Scientist: A phenylalanine sits on a helical face of our target, a DUF4219 domain-containing protein from Punica granatum, and a minibinder lays two helices across that face.

The target sequence is MEAGSSSFPSMAPPMFDGENYQAWVVKMIAYMEGCDLWEVLENDYEVAPLHENPTMNQIKYYKEMTTRKAKVKSCLFATVSPTIFTRIMRYGSAKAIWDFLKSEYEID

The starting binder is SDKEQRKEVYEALKEILESEAEEIVKNSKGVKSSDDKELIKEIIREFIKEFIKVFAAKFGKLPGFKELVKEVLEELQVYFDEIDDNDDDDD

Here is the predicted structure of the unmutated complex.
């Protein structure tokens, strides 16, 4: 009836310390899907600037889309060790961070 | 050393939050009403909470962590001021 087999929403993301990327990436995608964030990362959409004198609904939509993008980035920061964090903190988007983690760690 | 790590953590948190705030200010220059400006400021405040939570989880035991957070928050005030000034940017 509800979220299936487990309670998902209050869990911290799986920790990635640079080891066993393949096991981590499977858990991390599942975690982000459970938080409705995976599509945000996968689509890497751009949020259009607000026009002059926007409506309240346009502002609320801007807030929602902008906040979801930042939440994915924050989630990726949370999932990595402090050492890896210092390597990824300069990337401007969650997609860039995700691609870096794949390129750097996937073959290990 | 703790002092070098504190500086790195400060610079990282500041850079992340300034990047987010700067983009929001840029994208919201057309927002003029006082109520709508507060909605825009709420976005920045949510980012601040979210990223401070992450940094606290990673670096909360670092000596001076609370002080470095306070310093970053003081540096961010300019972005809230810029949003407030949208009425005055006809010049």
């Amino acid at each position: 009836m509800e979220a299936g087999s487990s309670s998902f929403p209050s869990m911290a993301p799986p920790m990635f310390d640079g080891e066993n990327y393949q096991a981590w990436v499977v858990k991390m995608i599942a975690y982000m899907e459970g938080c409705d964030l995976w599509e945000v990362l996968e689509n890497d959409y751009e949020v259009a600037p607000l026009h002059e004198n926007p409506t309240m609904n346009q502002i609320k939509y801007y807030k929602e889309m902008t906040t979801r993008k930042a939440k994915v980035k924050s989630c990726l920061f949370a999932t990595v060790s402090p050492t890896i964090f210092t390597r990824i903190m300069r990337y401007g988007s969650a997609k860039a961070i995700w691609d870096f983690l794949k390129s750097e760690y996937e073959i290990d | 050393s703790d002092k070098e790590q504190r500086k790195e953590v400060y610079e990282a948190l500041k850079e992340i939050l300034e990047s987010e705030a700067e983009e929001i200010v840029k994208n919201s220059k057309g927002v003029k009403s006082s109520d709508d400006k507060e909605l825009i400021k709420e976005i920045i405040r949510e980012f601040i909470k979210e990223f401070i939570k992450v940094f606290a989880a990673k670096f909360g035991k670092l000596p001076g962590f609370k002080e470095l957070v306070k310093e970053v928050l003081e540096e961010l005030q300019v972005y809230f001021d810029e949003i407030d000034d949208n009425d005055d940017d006809d010049d």

Colleague: That is target Phe77, met by binder Ile16, Phe51 and Val54. All structures and outcomes here are computed, with no experiment behind them. Residues are the binder's unless we call them the target's.

Scientist: Our reference is always the best design so far. How does the mutant with p.Ile24Trp and p.Phe55Leu compare in affinity?

Colleague: It is predicted to fall far short. Ile24, in helix 1, only grazes target Tyr62 and Thr66, while Phe55, in helix 2, rests against target Phe85. The mutant cannot be placed reliably, so contacts cannot say which edit is responsible.

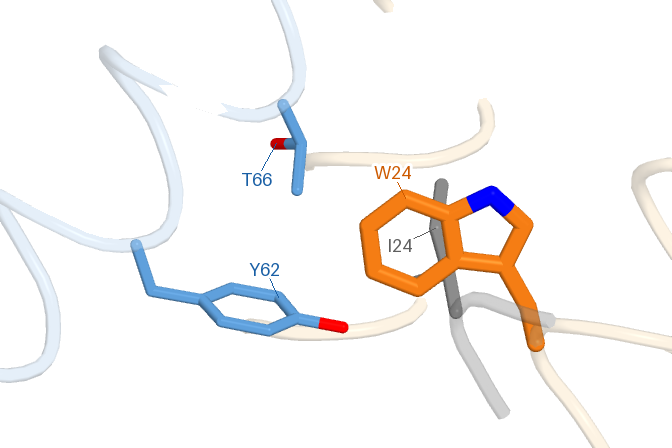
Position 24 with p.Ile24Trp, the old side chain gray, the new one orange, and target Tyr62 and Thr66 blue. Here and below, any dashes link polar atoms that lie close in one sampled model; the description keeps to bonds found in a majority of the models.

Scientist: Would p.Val54Ala tighten or loosen the grip?

Colleague: Loosen it, by prediction. Val54 in helix 2 sits against target Phe77 and Ala78, whereas alanine hardly reaches target Ser74 and Phe77. Phe47 and Glu50 also lose some packing, so the helix probably fits less snugly in this design.

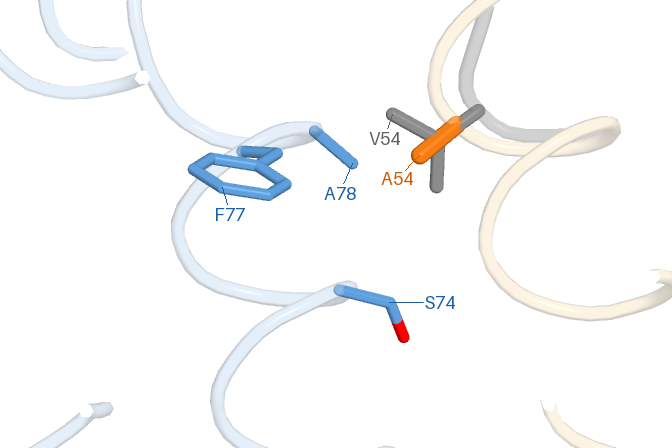
The p.Val54Ala edit beside target Ser74, Phe77 and Ala78.

Scientist: Is p.Ala12Phe with p.Phe55Tyr beneficial, detrimental or neutral?

Colleague: Detrimental, as modelled. In helix 1, Phe12 keeps alanine's contact with target Met89 and adds target Arg90, and Tyr55 still meets target Phe85. But Phe47 leaves target Thr66 and Thr67, and Glu50 loses its salt bridge to target Lys71. Those losses may outweigh the local gain.

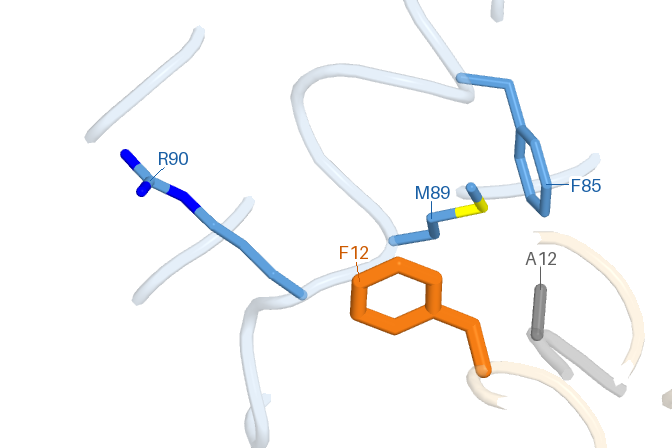
The p.Ala12Phe edit with target Phe85, Met89 and Arg90.

Scientist: Is p.Ile16Asn expected to keep, gain or lose binding?

Colleague: It is expected to gain, and becomes the reference. Ile16 in helix 1 lies against target Phe77 and Phe85. Asparagine keeps the first contact and hydrogen-bonds to target Lys73 and the backbone of target Met89. Its amide apparently satisfies polar groups that a hydrocarbon cannot. Ala12 and Phe55 also gain packing, though Glu42 loses a salt bridge to target Lys63.

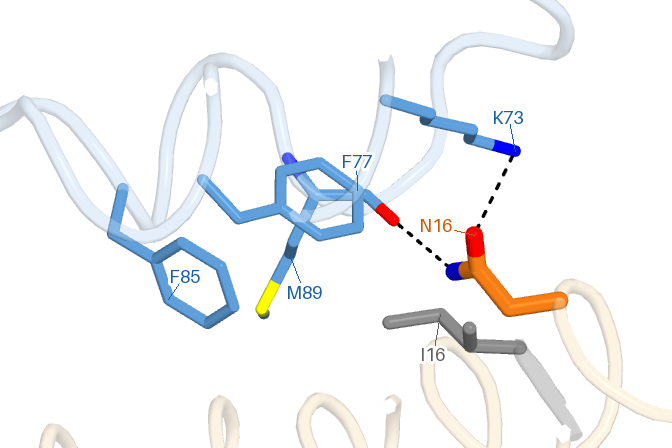
The p.Ile16Asn edit among target Lys73, Phe77, Phe85 and Met89.

Scientist: Consider p.Ala12Val with p.Lys58Glu. Do they raise, lower or preserve binding?

Colleague: They lower predicted binding. Val12 touches target Met89 and Arg90, as alanine does. Lys58 in helix 2 donates hydrogen bonds to the target backbone at Phe77, Ala78 and Val80. Glutamate keeps the nearby packing but cannot donate to carbonyls. That is a plausible cause, though neither edit is isolated.

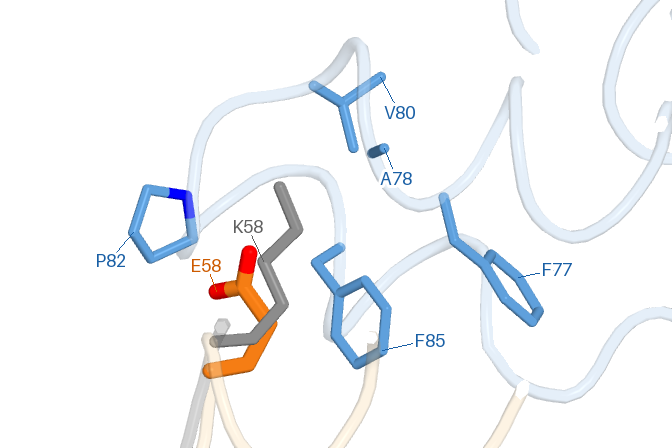
The p.Lys58Glu edit near target Phe77, Ala78, Val80, Pro82 and Phe85.

Scientist: How does p.Val54Met with p.Phe55Trp compare with the reference?

Colleague: Its computed affinity falls short. Met54 trades target Phe85 for target Ala78, and Trp55 adds target Phe77. Meanwhile Asn16 and Phe51 both lose that ring, suggesting that the extra bulk displaces its existing partners.

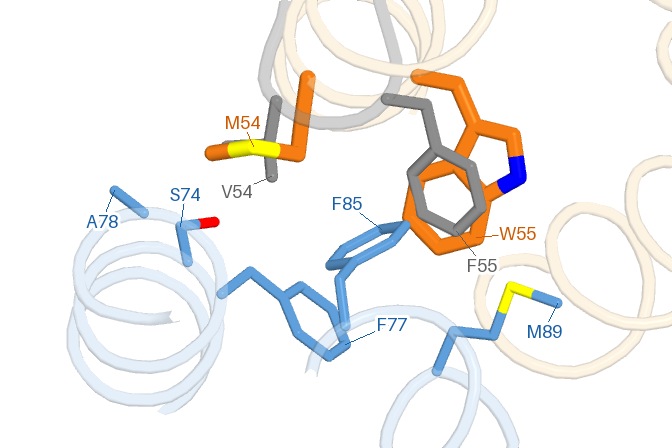
The p.Val54Met and p.Phe55Trp edits with target Ser74, Phe77, Ala78, Phe85 and Met89.

Scientist: Would p.Glu50Leu tighten or loosen the grip?

Colleague: Neither, the prediction suggests. Glu50 in helix 2 hydrogen-bonds to target Ser74. Leucine gives up that bond and lies against target Ala70, Lys71 and Ser74, seemingly an even trade.

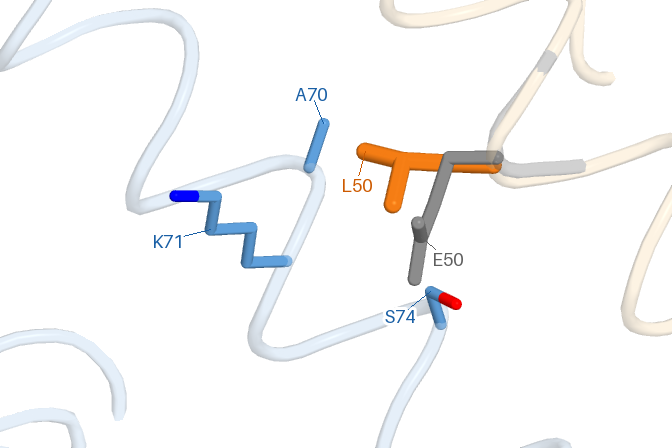
The p.Glu50Leu edit facing target Ala70, Lys71 and Ser74.

Scientist: Choose a label for p.Glu23Asp: beneficial, detrimental or neutral.

Colleague: Neutral, as computed. This helix 1 side chain shortens but keeps its charge, and both versions merely brush target Tyr62.

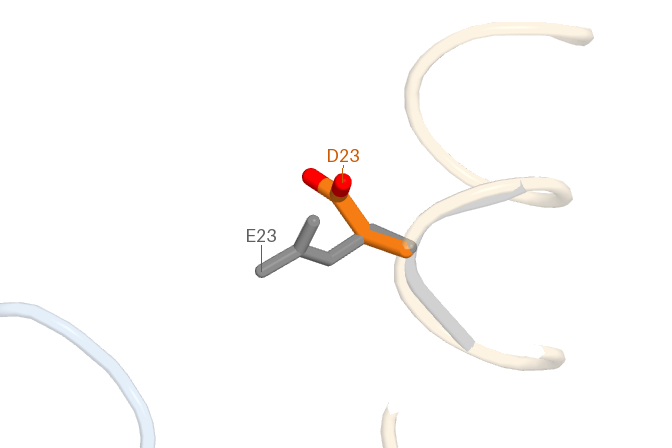
The p.Glu23Asp edit, with no target residue close enough to draw.

Scientist: Should p.Phe47Val with p.Phe59Met keep, gain or lose binding?

Colleague: A gain is predicted, and both helix 2 edits join Asn16 in the reference. Val47 keeps target Ala70 but releases target Thr66 and Thr67. Met59 keeps target Phe85 and Thr86 but releases target Met89. Elsewhere, amid other losses, Val9 reaches target Met89, and Val54 reaches target Ser74 and Ala78. Slimmer side chains may let the helices settle differently, but neither edit can be credited alone.

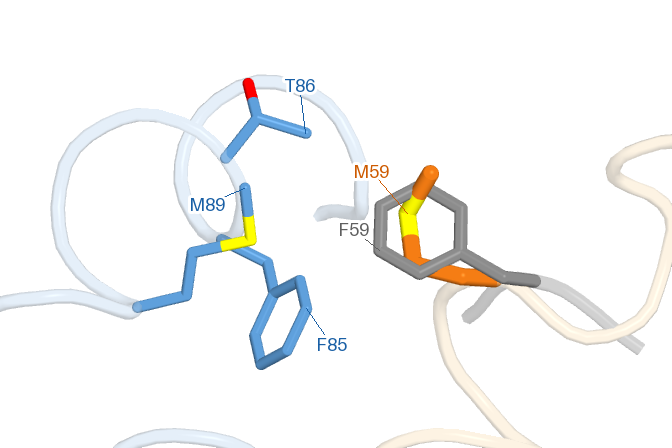
The p.Phe59Met edit beside target Phe85, Thr86 and Met89.

Scientist: Take p.Leu39Phe with p.Phe51Tyr. Is binding raised, lowered or preserved?

Colleague: Preserved, in the model. Early in helix 2, Phe39 retains target Ile59 and swaps target Met56 for target Lys63. Farther along, Tyr51 loses target Ala70 but holds target Lys73 and Phe77, so its ring probably does much the same job.

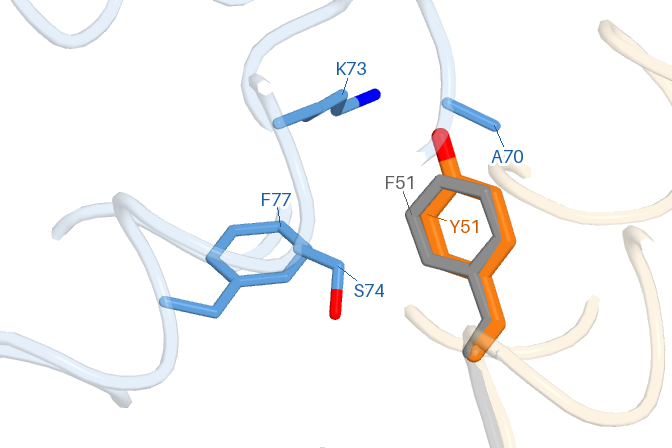
The p.Phe51Tyr edit among target Ala70, Lys73, Ser74 and Phe77.

Scientist: How does the mutant with p.Glu8Phe and p.Phe55Ile compare?

Colleague: It trails the reference in predicted affinity. In helix 1, Phe8 replaces a salt bridge to target Arg90 with packing against target Thr86 and Arg90. Ile55 keeps target Phe85 but loses target Phe77. Either the missing charge pair or the missing aromatic contact could matter.

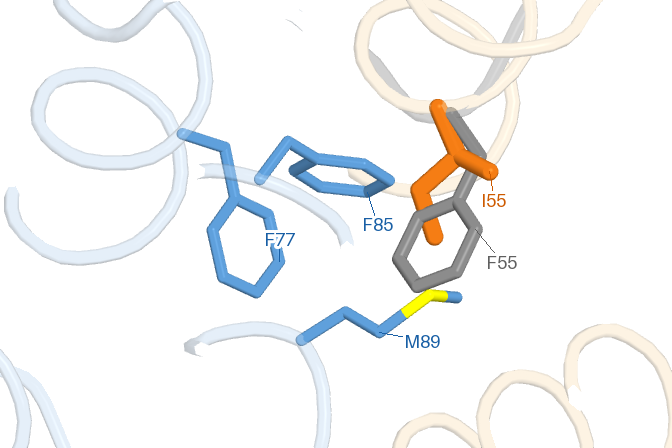
The p.Phe55Ile edit with target Phe77, Phe85 and Met89.

Scientist: On this reference, would p.Glu50Leu tighten or loosen the grip?

Colleague: Neither is expected. Leucine again exchanges the hydrogen bond to target Ser74 for added contact with target Ala70 and Lys71, while Val54 slips off that serine.

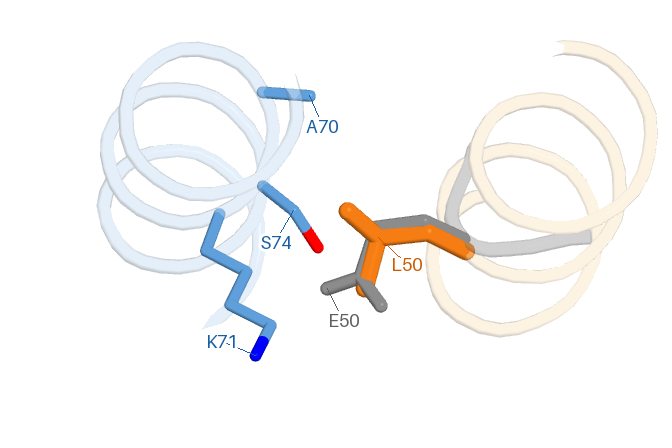
The p.Glu50Leu edit near target Ala70, Lys71 and Ser74.

Scientist: Which label fits p.Lys58Gln: beneficial, detrimental or neutral?

Colleague: Neutral, by prediction. Lysine here bonds to the target backbone at Ala78 and Val80, and glutamine does so at target Phe77 and Val80. Both touch target Phe85. Donating hydrogen bonds therefore seems more important than carrying a positive charge.

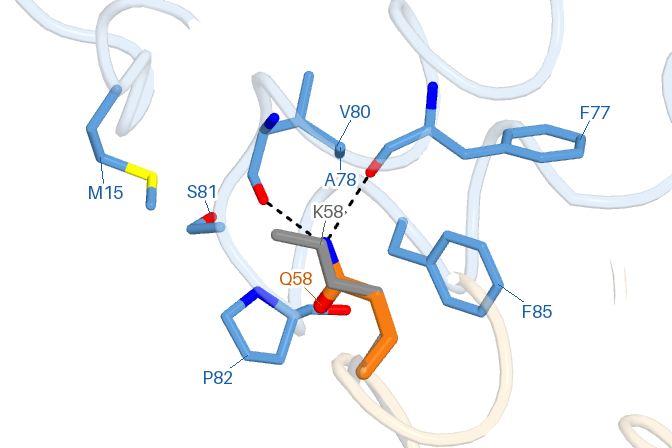
The p.Lys58Gln edit with target residues including Phe77, Ala78, Val80 and Phe85.

Scientist: Would p.Phe51Tyr with p.Val54Ala keep, gain or lose binding?

Colleague: It is expected to keep it. Tyr51 adds a hydrogen bond to target Lys73, and Ala54 loses target Ala78 but stays against target Ser74 and Phe77. Alanine fits more closely than it does in the starting design, perhaps because of the tyrosine or the edits carried forward.

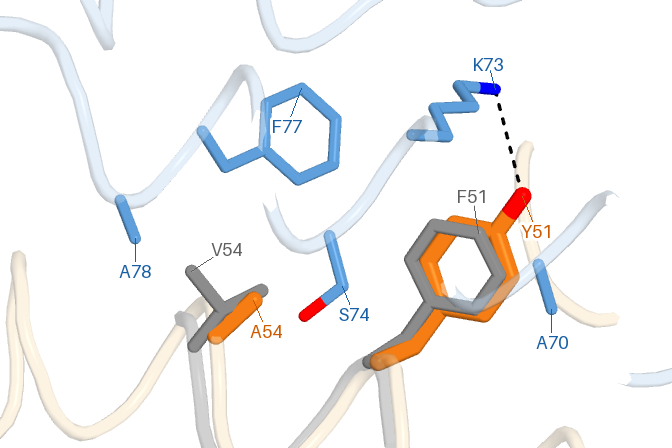
The p.Phe51Tyr and p.Val54Ala edits along target Ala70, Lys73, Ser74, Phe77 and Ala78.

Scientist: Consider p.Lys32Arg. Does it raise, lower or preserve binding?

Colleague: It preserves modelled binding. In the loop between the helices, either positive side chain forms a salt bridge with target Glu52. Gly30 regains a backbone hydrogen bond to target Asn53, without evident benefit.

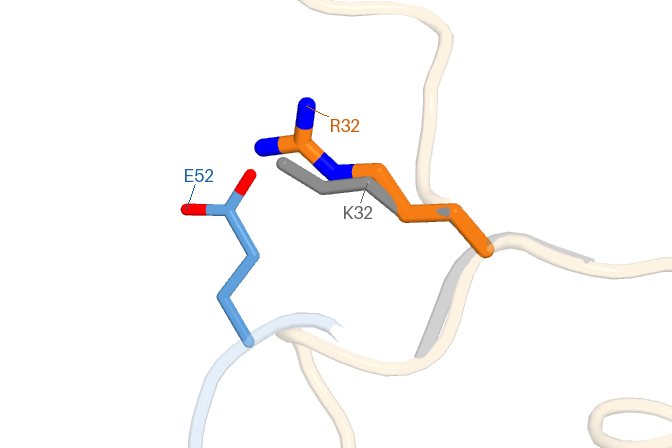
The p.Lys32Arg edit beside target Glu52.

Scientist: How does p.Leu39Phe alone compare with the reference?

Colleague: Its predicted affinity matches closely. The ring again keeps target Ile59 and trades target Met56 for target Lys63, so the extra size seems only to shift the contact.

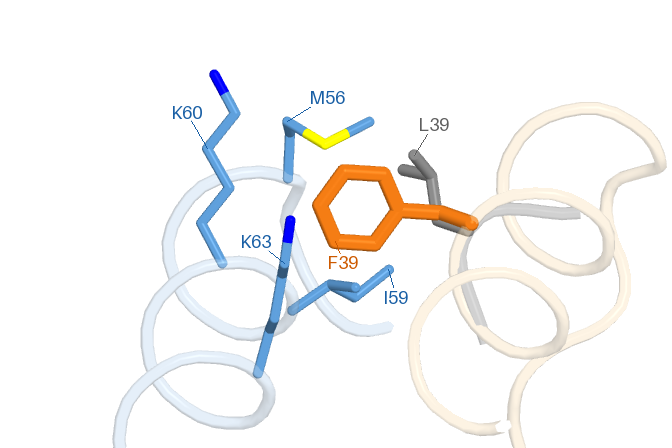
The p.Leu39Phe edit near target Met56, Ile59, Lys60 and Lys63.

Scientist: Would p.Phe51Tyr with p.Lys58Gln tighten or loosen the grip?

Colleague: Likely neither, as computed. Tyr51 leaves target Ala70 but retains target Lys73 and Phe77, while Gln58 still bonds to the target backbone. Each appears to preserve its position's main role.

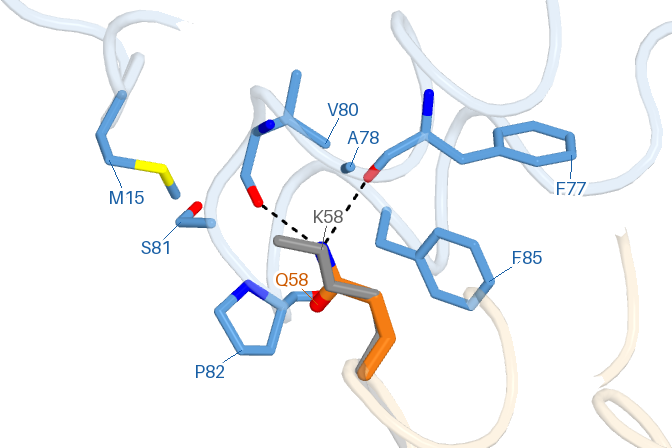
The p.Lys58Gln edit amid target residues including Phe77, Ala78, Val80 and Phe85.

Scientist: Is p.Lys32Arg with p.Phe51Tyr beneficial, detrimental or neutral?

Colleague: Neutral in the prediction. Tyr51 again holds target Lys73 and Phe77, although Asn16 loses the latter. Arg32 now only skims target Glu52, which suggests that the loop's salt bridge is dispensable.

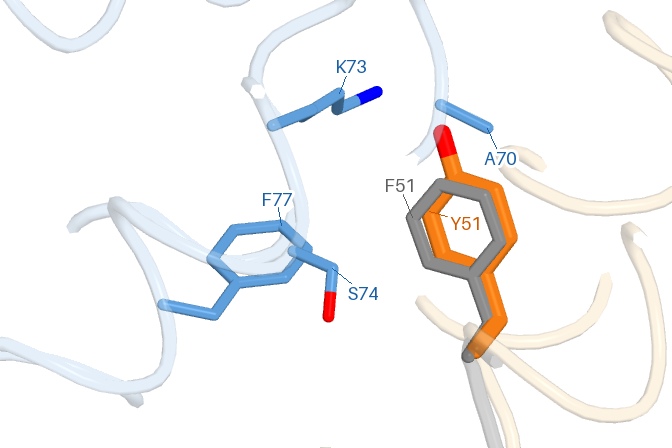
The p.Phe51Tyr edit facing target Ala70, Lys73, Ser74 and Phe77.

Scientist: Which design is best overall?

Colleague: The one carrying p.Ile16Asn, p.Phe47Val and p.Phe59Met. It is predicted to be far better than the start, with a confidently modelled interface.

Its sequence is SDKEQRKEVYEALKENLESEAEEIVKNSKGVKSSDDKELIKEIIREVIKEFIKVFAAKMGKLPGFKELVKEVLEELQVYFDEIDDNDDDDD

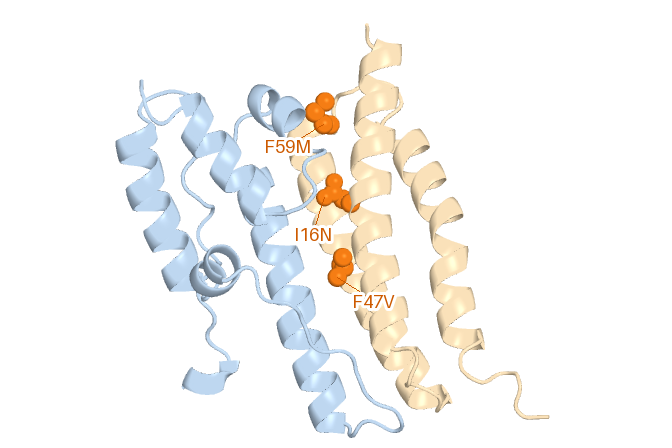
The whole final complex, target pale blue and binder pale orange, with side chains that differ from the start as orange spheres.

Scientist: What does this target want from a binder?

Colleague: The predictions favor hydrophobic cover over target Phe77 and Phe85, bordered by hydrogen-bond donors. That means phenylalanine or tyrosine at 51, compact valine at 54 and phenylalanine at 55, with asparagine at 16 and lysine or glutamine at 58. Valine at 47 and methionine at 59 are together preferred to the original rings. Glu8 and Glu15 pair with target Arg90, while Asn27, Ile43 and Glu46 hold the other end, around target Tyr62 and Lys63, though no mutant probes those three. Positions 23, 32, 39 and 50 tolerate the changes tried.

The predictions argue against glutamate at 58, extra bulk at 12 or 54, tryptophan at 24, and replacing Glu8 or Phe55, but all those warnings come from paired edits. Alanine at 54 is a risk that depends on its surroundings.